# Reading a Binder Interface on RuvB

The most distinctive residue of this site is an arginine, carried on a loop between two strands of the target. Around it lie a second exposed arginine, a methionine and a run of prolines, so a binder here meets positive charge and greasy surface side by side. The target is the Holliday junction branch migration complex subunit RuvB from Alphaproteobacteria, and the sequence shown may be only one domain of it. RuvB is the motor protein that drives the movement of Holliday junctions during DNA recombination and repair.

Both the complexes and the binding outcomes below were computed from models; nothing was measured.

Target sequence: MLSTPLRDRFGIPVRLEFYSAEDLLGIVTRASGKLGAPITADGAYEIAKRARGTPRVAVRLLRRVRDFAGDNAIDAKAADAALKRLDVDSDGLDMLDRRYLHALVETYSGGPVGVDTLAAALSEARDAIEDMIEPYLMQQGLVMRTPRGRVAAPKAYERLGKKPPSAPPATGSLFEGK

Starting binder, a 77-residue minibinder: MEIYQIADDMQLVFFERNGKKFARIEAGDDEGQMEVTEKSIKESLKFIPMLRKIYYEEKDKELAMIYWIWGLYYLNQ

Modelled complex:
């Protein structure tokens, strides 16, 4: 239970600075001390890996994992089990992230596609797409923002187990003479 | 961090974070990025004349961005 007011601004796009898993490890460890939640180094690392490069997400995941662990120490197995129940994979992508990529790559053939169209397809608010989903996906090189909308980067195809096309149809023959 | 200007509103940005190298193409509020190697950075700079051609002659900012990101991808292979 809980919504955090991650959207308490007026939808203004903000480029977020993303932290490494090592940076977030320190943040998780310090937060666990403040929460009184005993945690091993490998438990903290499992949380840090899935925190999408964001300290606020890391602390939120830590609180959720602590809730699952009760008074027990949070080791790697406990953290992994809790995070799987929260539907967060080992790369930090949740179900909505994966649905976004599937829509972009499969439903819209790699784009370009407008953010309002993606929001409708996912039954999500536009600002949730722009503020909570896309920044990490763009940082990971999965999605491009272009003048005509969102375009899947080649890595998005690989993430879905597909071979990237030689070039999107919009790029024409520029790649074929290489 | 190194920056290569393609046009008034378009640039290539090369930077490092946490020991990894990245390349980003920025065009106003639009952008794309990818993790890269030192070799792929150097090879990608050879595309700059074509990016300018696409931008100025084809008048197609989106195509320039896509061309560069897909080129980087294949250079990384």
């Amino acid at each position: 239970m809980l919504s955090t007011p991650l959207r308490d601004r007026f939808g203004i796009p903000v480029r977020l600075e993303f932290y490494s898993a090592e940076d977030l490890l320190g943040i998780v460890t310090r937060a666990s001390g403040k929460l009184g939640a005993p945690i091993t180094a490998d438990g903290a690392y499992e949380i840090a890996k899935r925190a999408r490069g964001t300290p606020r997400v890391a602390v939120r995941l830590l609180r959720r994992v602590r809730d699952f662990a009760g008074d027990n120490a949070i080791d790697a197995k406990a953290a992994d089990a809790a995070l799987k129940r929260l539907d967060v994979d080992s790369d930090g992508l949740d179900m909505l992230d994966r649905r976004y990529l599937h829509a972009l790559v499969e439903t819209y053939s790699g784009g370009p596609v407008g953010v309002d169209t993606l929001a409708a397809a996912l039954s999500e608010a536009r600002d949730a797409i722009e503020d909570m989903i896309e920044p990490y996906l763009m940082q990971q090189g999965l999605v491009m923002r272009t003048p005509r909308g969102r375009v899947a980067a080649p890595k998005a195809y690989e993430r879905l187990g597909k071979k990237p096309p030689s070039a999107p149809p919009a790029t024409g023959s520029l790649f074929e003479g290489k | 961090m190194e920056i290569y200007q393609i046009a008034d509103d378009m640039q290539l940005v090369f930077f490092e974070r946490n020991g990894k190298k990245f390349a980003r193409i920025e065009a106003g509020d639009d952008e794309g990025q990818m993790e890269v190697t030192e070799k792929s950075i150097k090879e990608s700079l050879k595309f700059i004349p074509m990016l300018r051609k696409i931008y100025y002659e084809e008048k197609d900012k989106e195509l320039a961005m896509i061309y560069w990101i897909w080129g980087l991808y294949y250079l990384n292979q």

The binder met the target with strands 3 and 4 and helices 1 and 2. The strands lay near the target's Arg15, Gln139 and Arg145, while helix 2 ran past Met144 and Arg148 to the prolines. Each design below was compared with the current lead, the best design up to that point.

## Strand 4 beside Arg15 and Arg145

The first design carried Glu31→Asp. Glu31, on binder strand 4, formed a salt bridge with the target's Arg15 and paired backbone to backbone with its Arg145.

The swap was predicted to be tolerated, with computed binding essentially level, and the lead stayed as it was. Asp31 kept the backbone pairing and formed salt bridges with both Arg15 and Arg145. The pose shifted, and binder Asp29 lost its backbone hydrogen bond to Arg145. Keeping the negative charge probably helped to hold the balance.

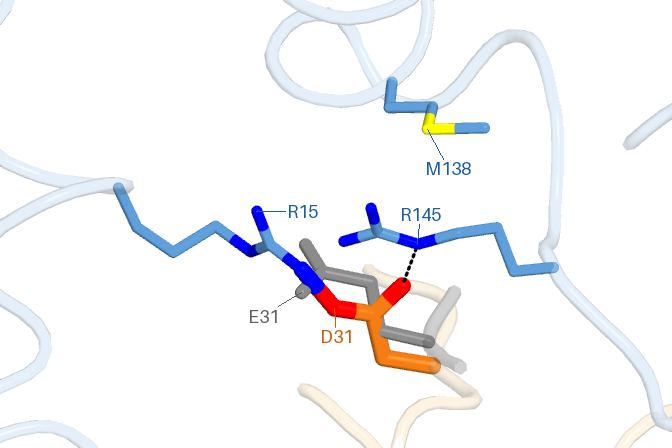
Close-up of Glu31→Asp, old side chain gray and new one orange, with target residues Arg15, Met138 and Arg145 in blue. Here and below, any dashes link polar atoms that lie close in one sampled model; the description keeps to bonds found in a majority of the models.

The next design placed a greasy side chain at the same position of the same lead: Glu31→Ile. The contacts at stake were again the Arg15 salt bridge and the Arg145 backbone pairing.

In silico it performed about as well as the lead, which was retained. Ile31 gave up the salt bridge, packed against the target's Leu16 and kept the backbone pairing. Binder Arg24 no longer sat close to the like-charged Arg15, and Glu62 lost its packing on Pro112. A greasy contact may have made up for the lost charge pair.

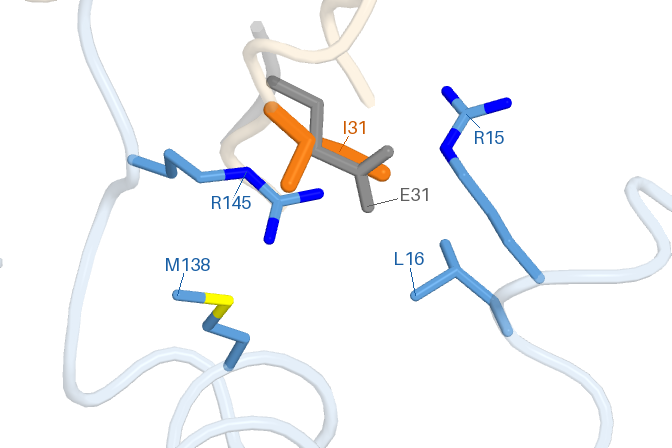
Close-up of Glu31→Ile with target residues Arg15, Leu16, Met138 and Arg145.

## Helix 2, from Met144 to the prolines

This design combined Phe47→Asp/Tyr67→Phe. Phe47, on helix 1, had no steady contact with the target. Tyr67, on helix 2, packed against the target's Leu174 and Phe175.

The pair was predicted to be severely damaging, and neither swap was kept. The model gave no trustworthy placement, so no new contacts can be read. Trading an aromatic for a charge is the more drastic change chemically, but the two swaps were not tested apart.

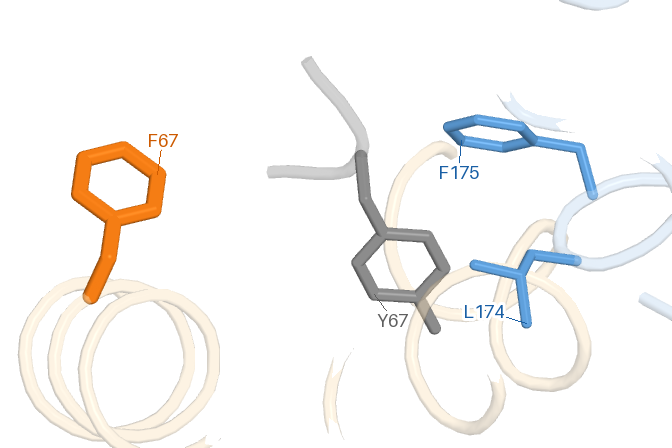
Close-up of Tyr67→Phe, laid onto the earlier design's pose, with target residues Leu174 and Phe175.

Met65→Gln came next. Met65, on helix 2, made only light contact with the target's Met144, Arg145 and Pro147.

Computed binding went down sharply, and the lead kept its methionine. Again the modelled placement was too uncertain to interpret. One plausible reason is that a polar amide replaced a greasy side chain close to Met144.

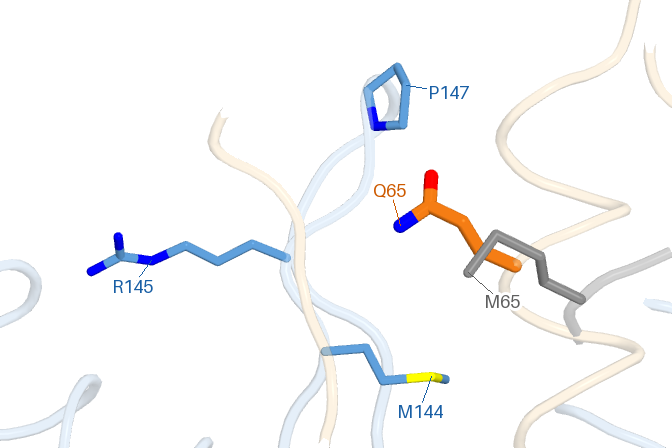
Close-up of Met65→Gln with target residues Met144, Arg145 and Pro147.

Further along the same helix, the next design had Trp70→Tyr. Trp70 packed against the target's Pro154, Tyr157, Pro165 and Pro168.

This design outperformed the lead in silico by a plain margin and became the current lead. Tyr70 still packed on Pro154 and Pro165, and its side chain gained a hydrogen bond to the backbone of Ala152, while contact with Tyr157 and Pro168 fell away. Nearby, Leu63 gained packing on Phe175 and Lys61 lost its packing on Pro147. Tyrosine likely suits this spot because it joins an aromatic ring to a polar hydroxyl.

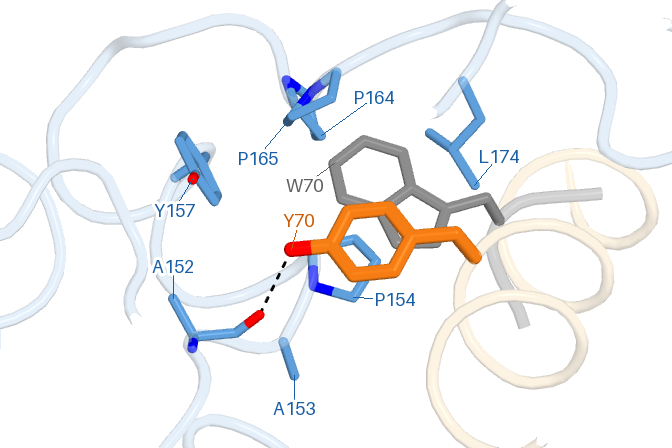
Close-up of Trp70→Tyr with target residues Ala152, Ala153, Pro154, Tyr157, Pro164, Pro165 and Leu174.

## Strands 3 and 4, and the Arg148 loop

The new lead was then given Asp30→Trp/Gly71→Ile. Asp30, on strand 4, packed against the target's Arg145, Thr146 and Pro147. Gly71, on helix 2, had no steady target contact.

The double swap is expected to be a far weaker binder, and it was set aside. No reliable pose emerged. Trading an acid near Arg145 for a bulky neutral ring may have hurt, but the glycine swap could be equally responsible.

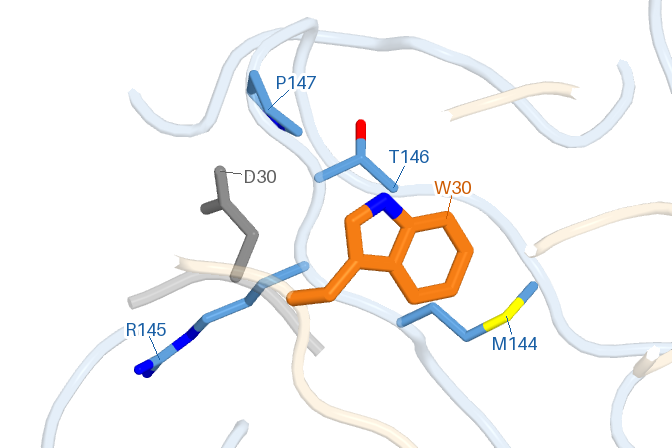
Close-up of Asp30→Trp with target residues Met144, Arg145, Thr146 and Pro147.

Asn18→Thr/Arg24→Tyr followed. Asn18, in a loop, only grazed the target's Ser20. Arg24, on strand 3, packed on Arg15 despite their like charges.

The design underperformed by a wide margin in silico, so the lead did not change. Neither new side chain held a steady contact. Binder Phe15 gained packing on Leu16 and Glu31 on Met138, but Asp29 lost its backbone hydrogen bond to Arg145 and Gln33 its packing on Gln139. Removing a like-charge neighbor might have been expected to help, so charge alone does not explain the result.

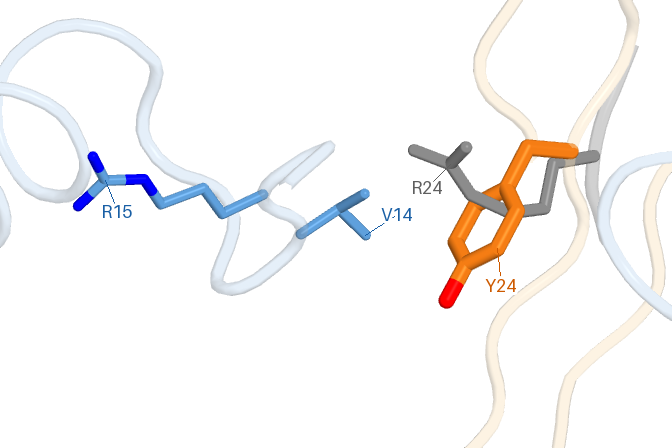
Close-up of Arg24→Tyr with target residues Val14 and Arg15.

The next pair was Arg17→Glu/Glu62→Ala. Binder Arg17, on strand 2, lightly touched the target's Glu17 and Gln139. Glu62, on helix 2, packed on Pro112, Thr146, Pro147 and Arg148, with hydrogen bonds to Thr146 and to the backbone of Arg148.

The combination was predicted to be clearly advantageous, and both swaps were carried forward in a new lead. Binder Glu17 still brushed Gln139, and Ala62 packed only on Arg148. Glu31 gained packing on Met138 and Met65 on Thr146, while Asp29 lost its backbone hydrogen bond to Arg145. The contacts do not explain a gain that came with so many losses at position 62, and credit cannot be divided between the swaps.

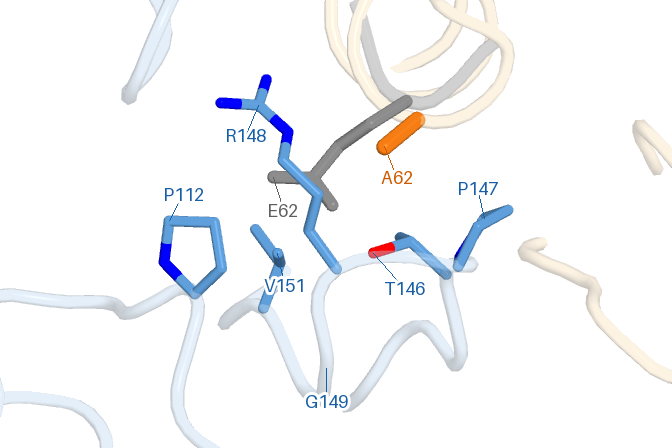
Close-up of Glu62→Ala with target residues Pro112, Thr146, Pro147, Arg148, Gly149 and Val151.

## From the Arg148 loop to Leu174 and the prolines

Ala62→Trp/Tyr70→Phe was tried on that lead. Ala62 packed on Arg148. Tyr70 held its side-chain hydrogen bond to the backbone of Ala152 and packed on Pro154, Pro165, Pro168 and Pro169.

Computed binding dropped steeply, and the lead stood. Trp62 packed on Pro112, Thr146, Pro147 and Arg148 and hydrogen-bonded to Thr146. Phe70 kept only Pro154 and Pro165. The pose shifted, and Met65 gained packing on Met144. Phenylalanine has no hydroxyl to replace the lost hydrogen bond, a likely part of the cost, though the tryptophan may share the blame.

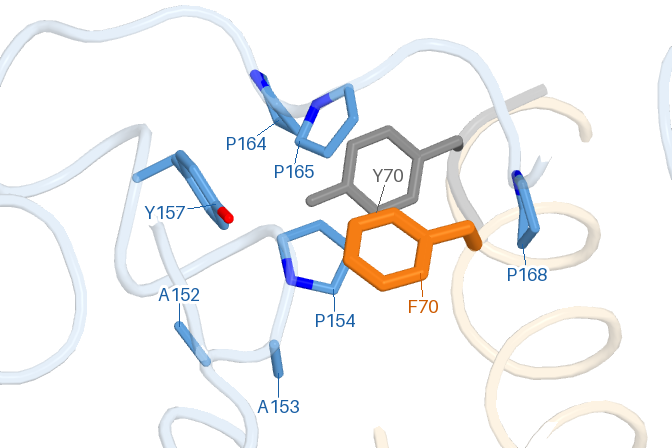
Close-up of Tyr70→Phe with target residues Ala152, Ala153, Pro154, Tyr157, Pro164, Pro165 and Pro168.

Asp30→Val then tested strand 4 with a single swap. Asp30 packed on Arg145, Thr146 and Pro147.

It is expected to be a weaker binder, by a plain margin, and aspartate was kept. Val30 touched only Pro147. Asp29 gained packing on Pro147, Glu31 a salt bridge with Arg145, and Ala62 packing on Thr146 in place of Arg148; Met65 lost Thr146. Losing a negative charge near Arg145 probably mattered.

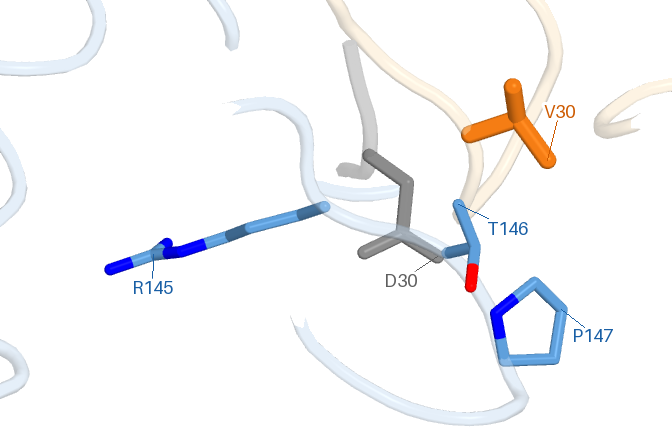
Close-up of Asp30→Val with target residues Arg145, Thr146 and Pro147.

On helix 1, the next swap was Glu58→Asp. Glu58 packed against the target's Leu174.

This was predicted to be highly damaging, and the lead kept glutamate. The model offered no dependable placement. Since the charge is unchanged, the shorter side chain is the likelier culprit.

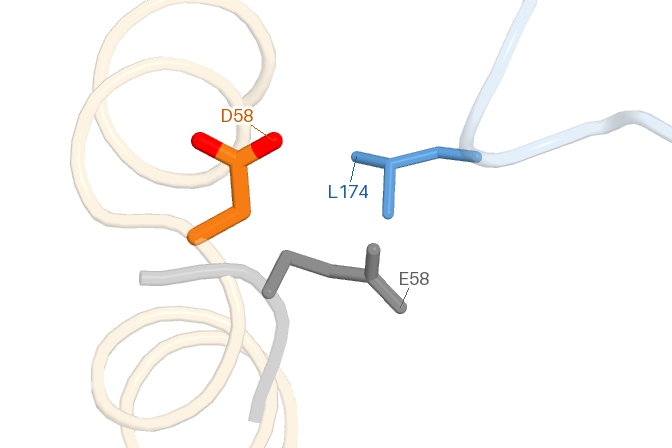
Close-up of Glu58→Asp, laid onto the earlier design's pose, with target residue Leu174.

Near the end of helix 2, the following design carried Tyr73→Arg. Tyr73 packed on Pro154, Glu158 and Pro164, and hydrogen-bonded to Glu158.

In silico it fell far behind the lead, which was left unchanged. Arg73 packed only on Pro154. The pose shifted, Leu63 lost Thr171, and Tyr74 lost its hydrogen bonds to the backbones of Pro164 and Pro165. Arginine's charge could in principle suit Glu158, but no such contact appeared; losing the aromatic ring among prolines probably cost more.

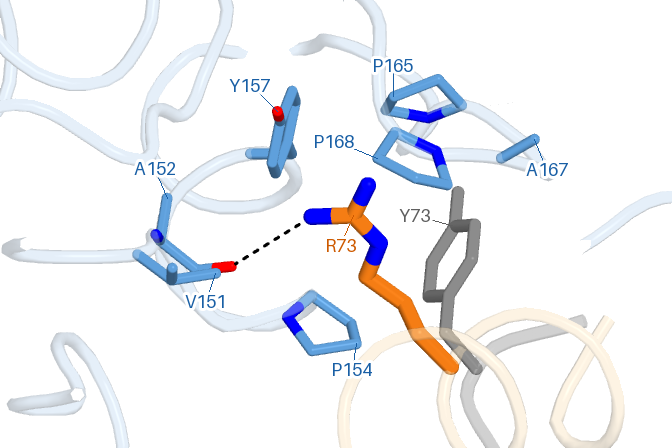
Close-up of Tyr73→Arg, the old binder laid onto the new pose, with target residues Val151, Ala152, Pro154, Tyr157, Pro165, Ala167 and Pro168.

## Strand 4 and the middle of helix 2

Position 31 returned with Glu31→Leu. In this lead, Glu31 packed on Met138 and kept its backbone pairing with Arg145.

Computed binding was practically unchanged, and glutamate remained. Leu31 held both contacts, while Arg24 was no longer close to Arg15. A greasy side chain plausibly suits Met138 as well as glutamate does.

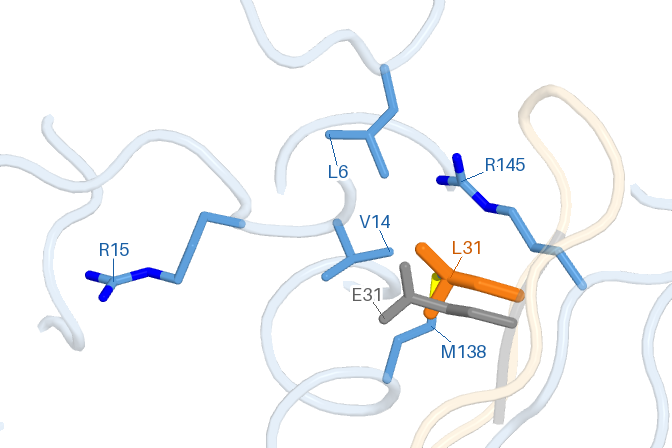
Close-up of Glu31→Leu with target residues Leu6, Val14, Arg15, Met138 and Arg145.

Met65→Phe revisited helix 2. Met65 now packed on Thr146.

The swap was predicted to be damaging, though not drastically, and methionine stayed. Phe65 packed on Thr146 too, so the contacts do not account for the drop; a bulkier ring may simply fit less well.

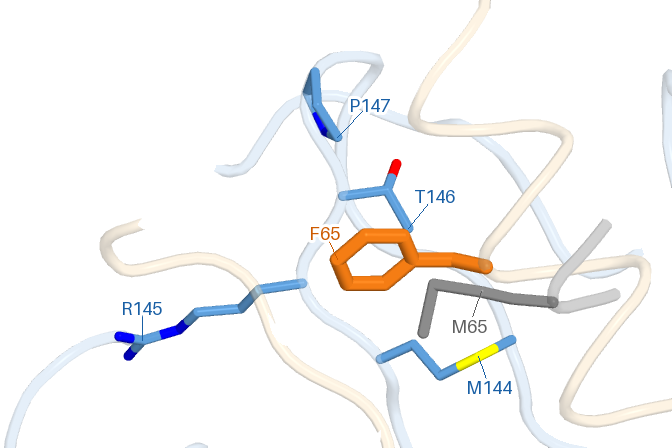
Close-up of Met65→Phe with target residues Met144, Arg145, Thr146 and Pro147.

Gln33→Met/Tyr70→His joined strand 4 to helix 2. Gln33 packed on Gln139, and its side chain hydrogen-bonded to that residue's backbone. Tyr70 held the Ala152 backbone and the four prolines, as before.

The pair underperformed plainly in silico, and neither swap was adopted. Met33 packed on Met138 and Gln139; His70 packed on Pro154, Pro165 and Pro168. The pose shifted, with Met65 gaining Met144 and Ile69 gaining Ala153, while Leu63 lost Thr171 and Tyr74 its hydrogen bond to the Pro164 backbone. Both replaced side chains had lost a hydrogen bond to the target's backbone, a probable cause that cannot be assigned to either swap alone.

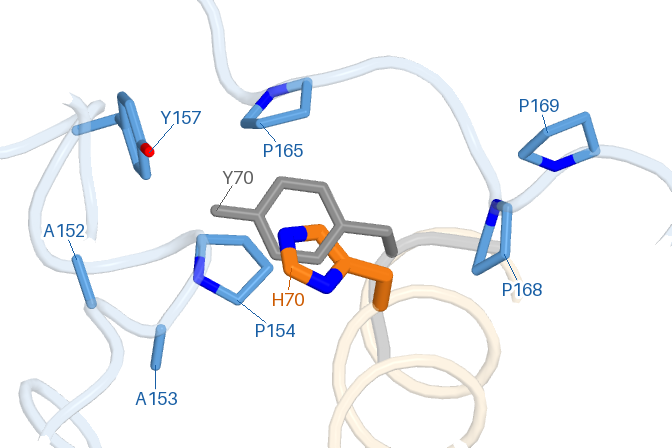
Close-up of Tyr70→His with target residues Ala152, Ala153, Pro154, Tyr157, Pro165, Pro168 and Pro169.

## The whole interface

The best design overall was therefore the lead carrying Trp70→Tyr and Arg17→Glu/Glu62→Ala. It is expected to be a much stronger binder than the starting design, and its modelled interface is confident.

Final binder: MEIYQIADDMQLVFFEENGKKFARIEAGDDEGQMEVTEKSIKESLKFIPMLRKIYYEEKDKALAMIYWIYGLYYLNQ

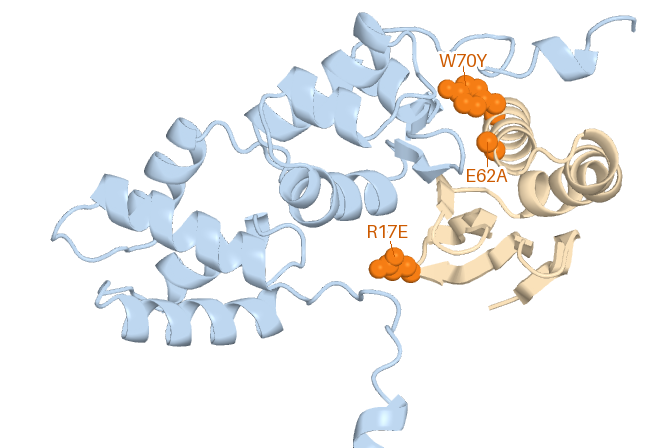
The whole final complex, target pale blue and binder pale orange, with the side chains that differ from the start shown as orange spheres.

## What this target wants from a binder

The predictions favor aromatic side chains with a hydroxyl where helix 2 meets the prolines. Tyrosine at position 70 outperformed tryptophan in a clean comparison; phenylalanine and histidine also fell short, but each came with a second swap. Tyr73 seems equally worth keeping, since arginine there was sharply damaging in the models.

Near Arg145, the predictions favor an acid at position 30: valine alone was worse, and tryptophan failed alongside another swap. Position 31 is forgiving, because acidic and greasy side chains scored alike while its backbone pairing with Arg145 persisted. At position 65, methionine is favored over both a polar amide and a bulky ring. Glu58 should keep its full length beside Leu174.

Other lessons are less certain. Small alanine at position 62 near Arg148 came with a predicted gain, and tryptophan there with a loss, but both were paired with other swaps. The same caution applies to keeping Arg24, Gln33 and Tyr67. What the predictions most clearly advise against is trading away the tyrosines facing the prolines, or the acid beside Arg145, merely to add bulk or charge.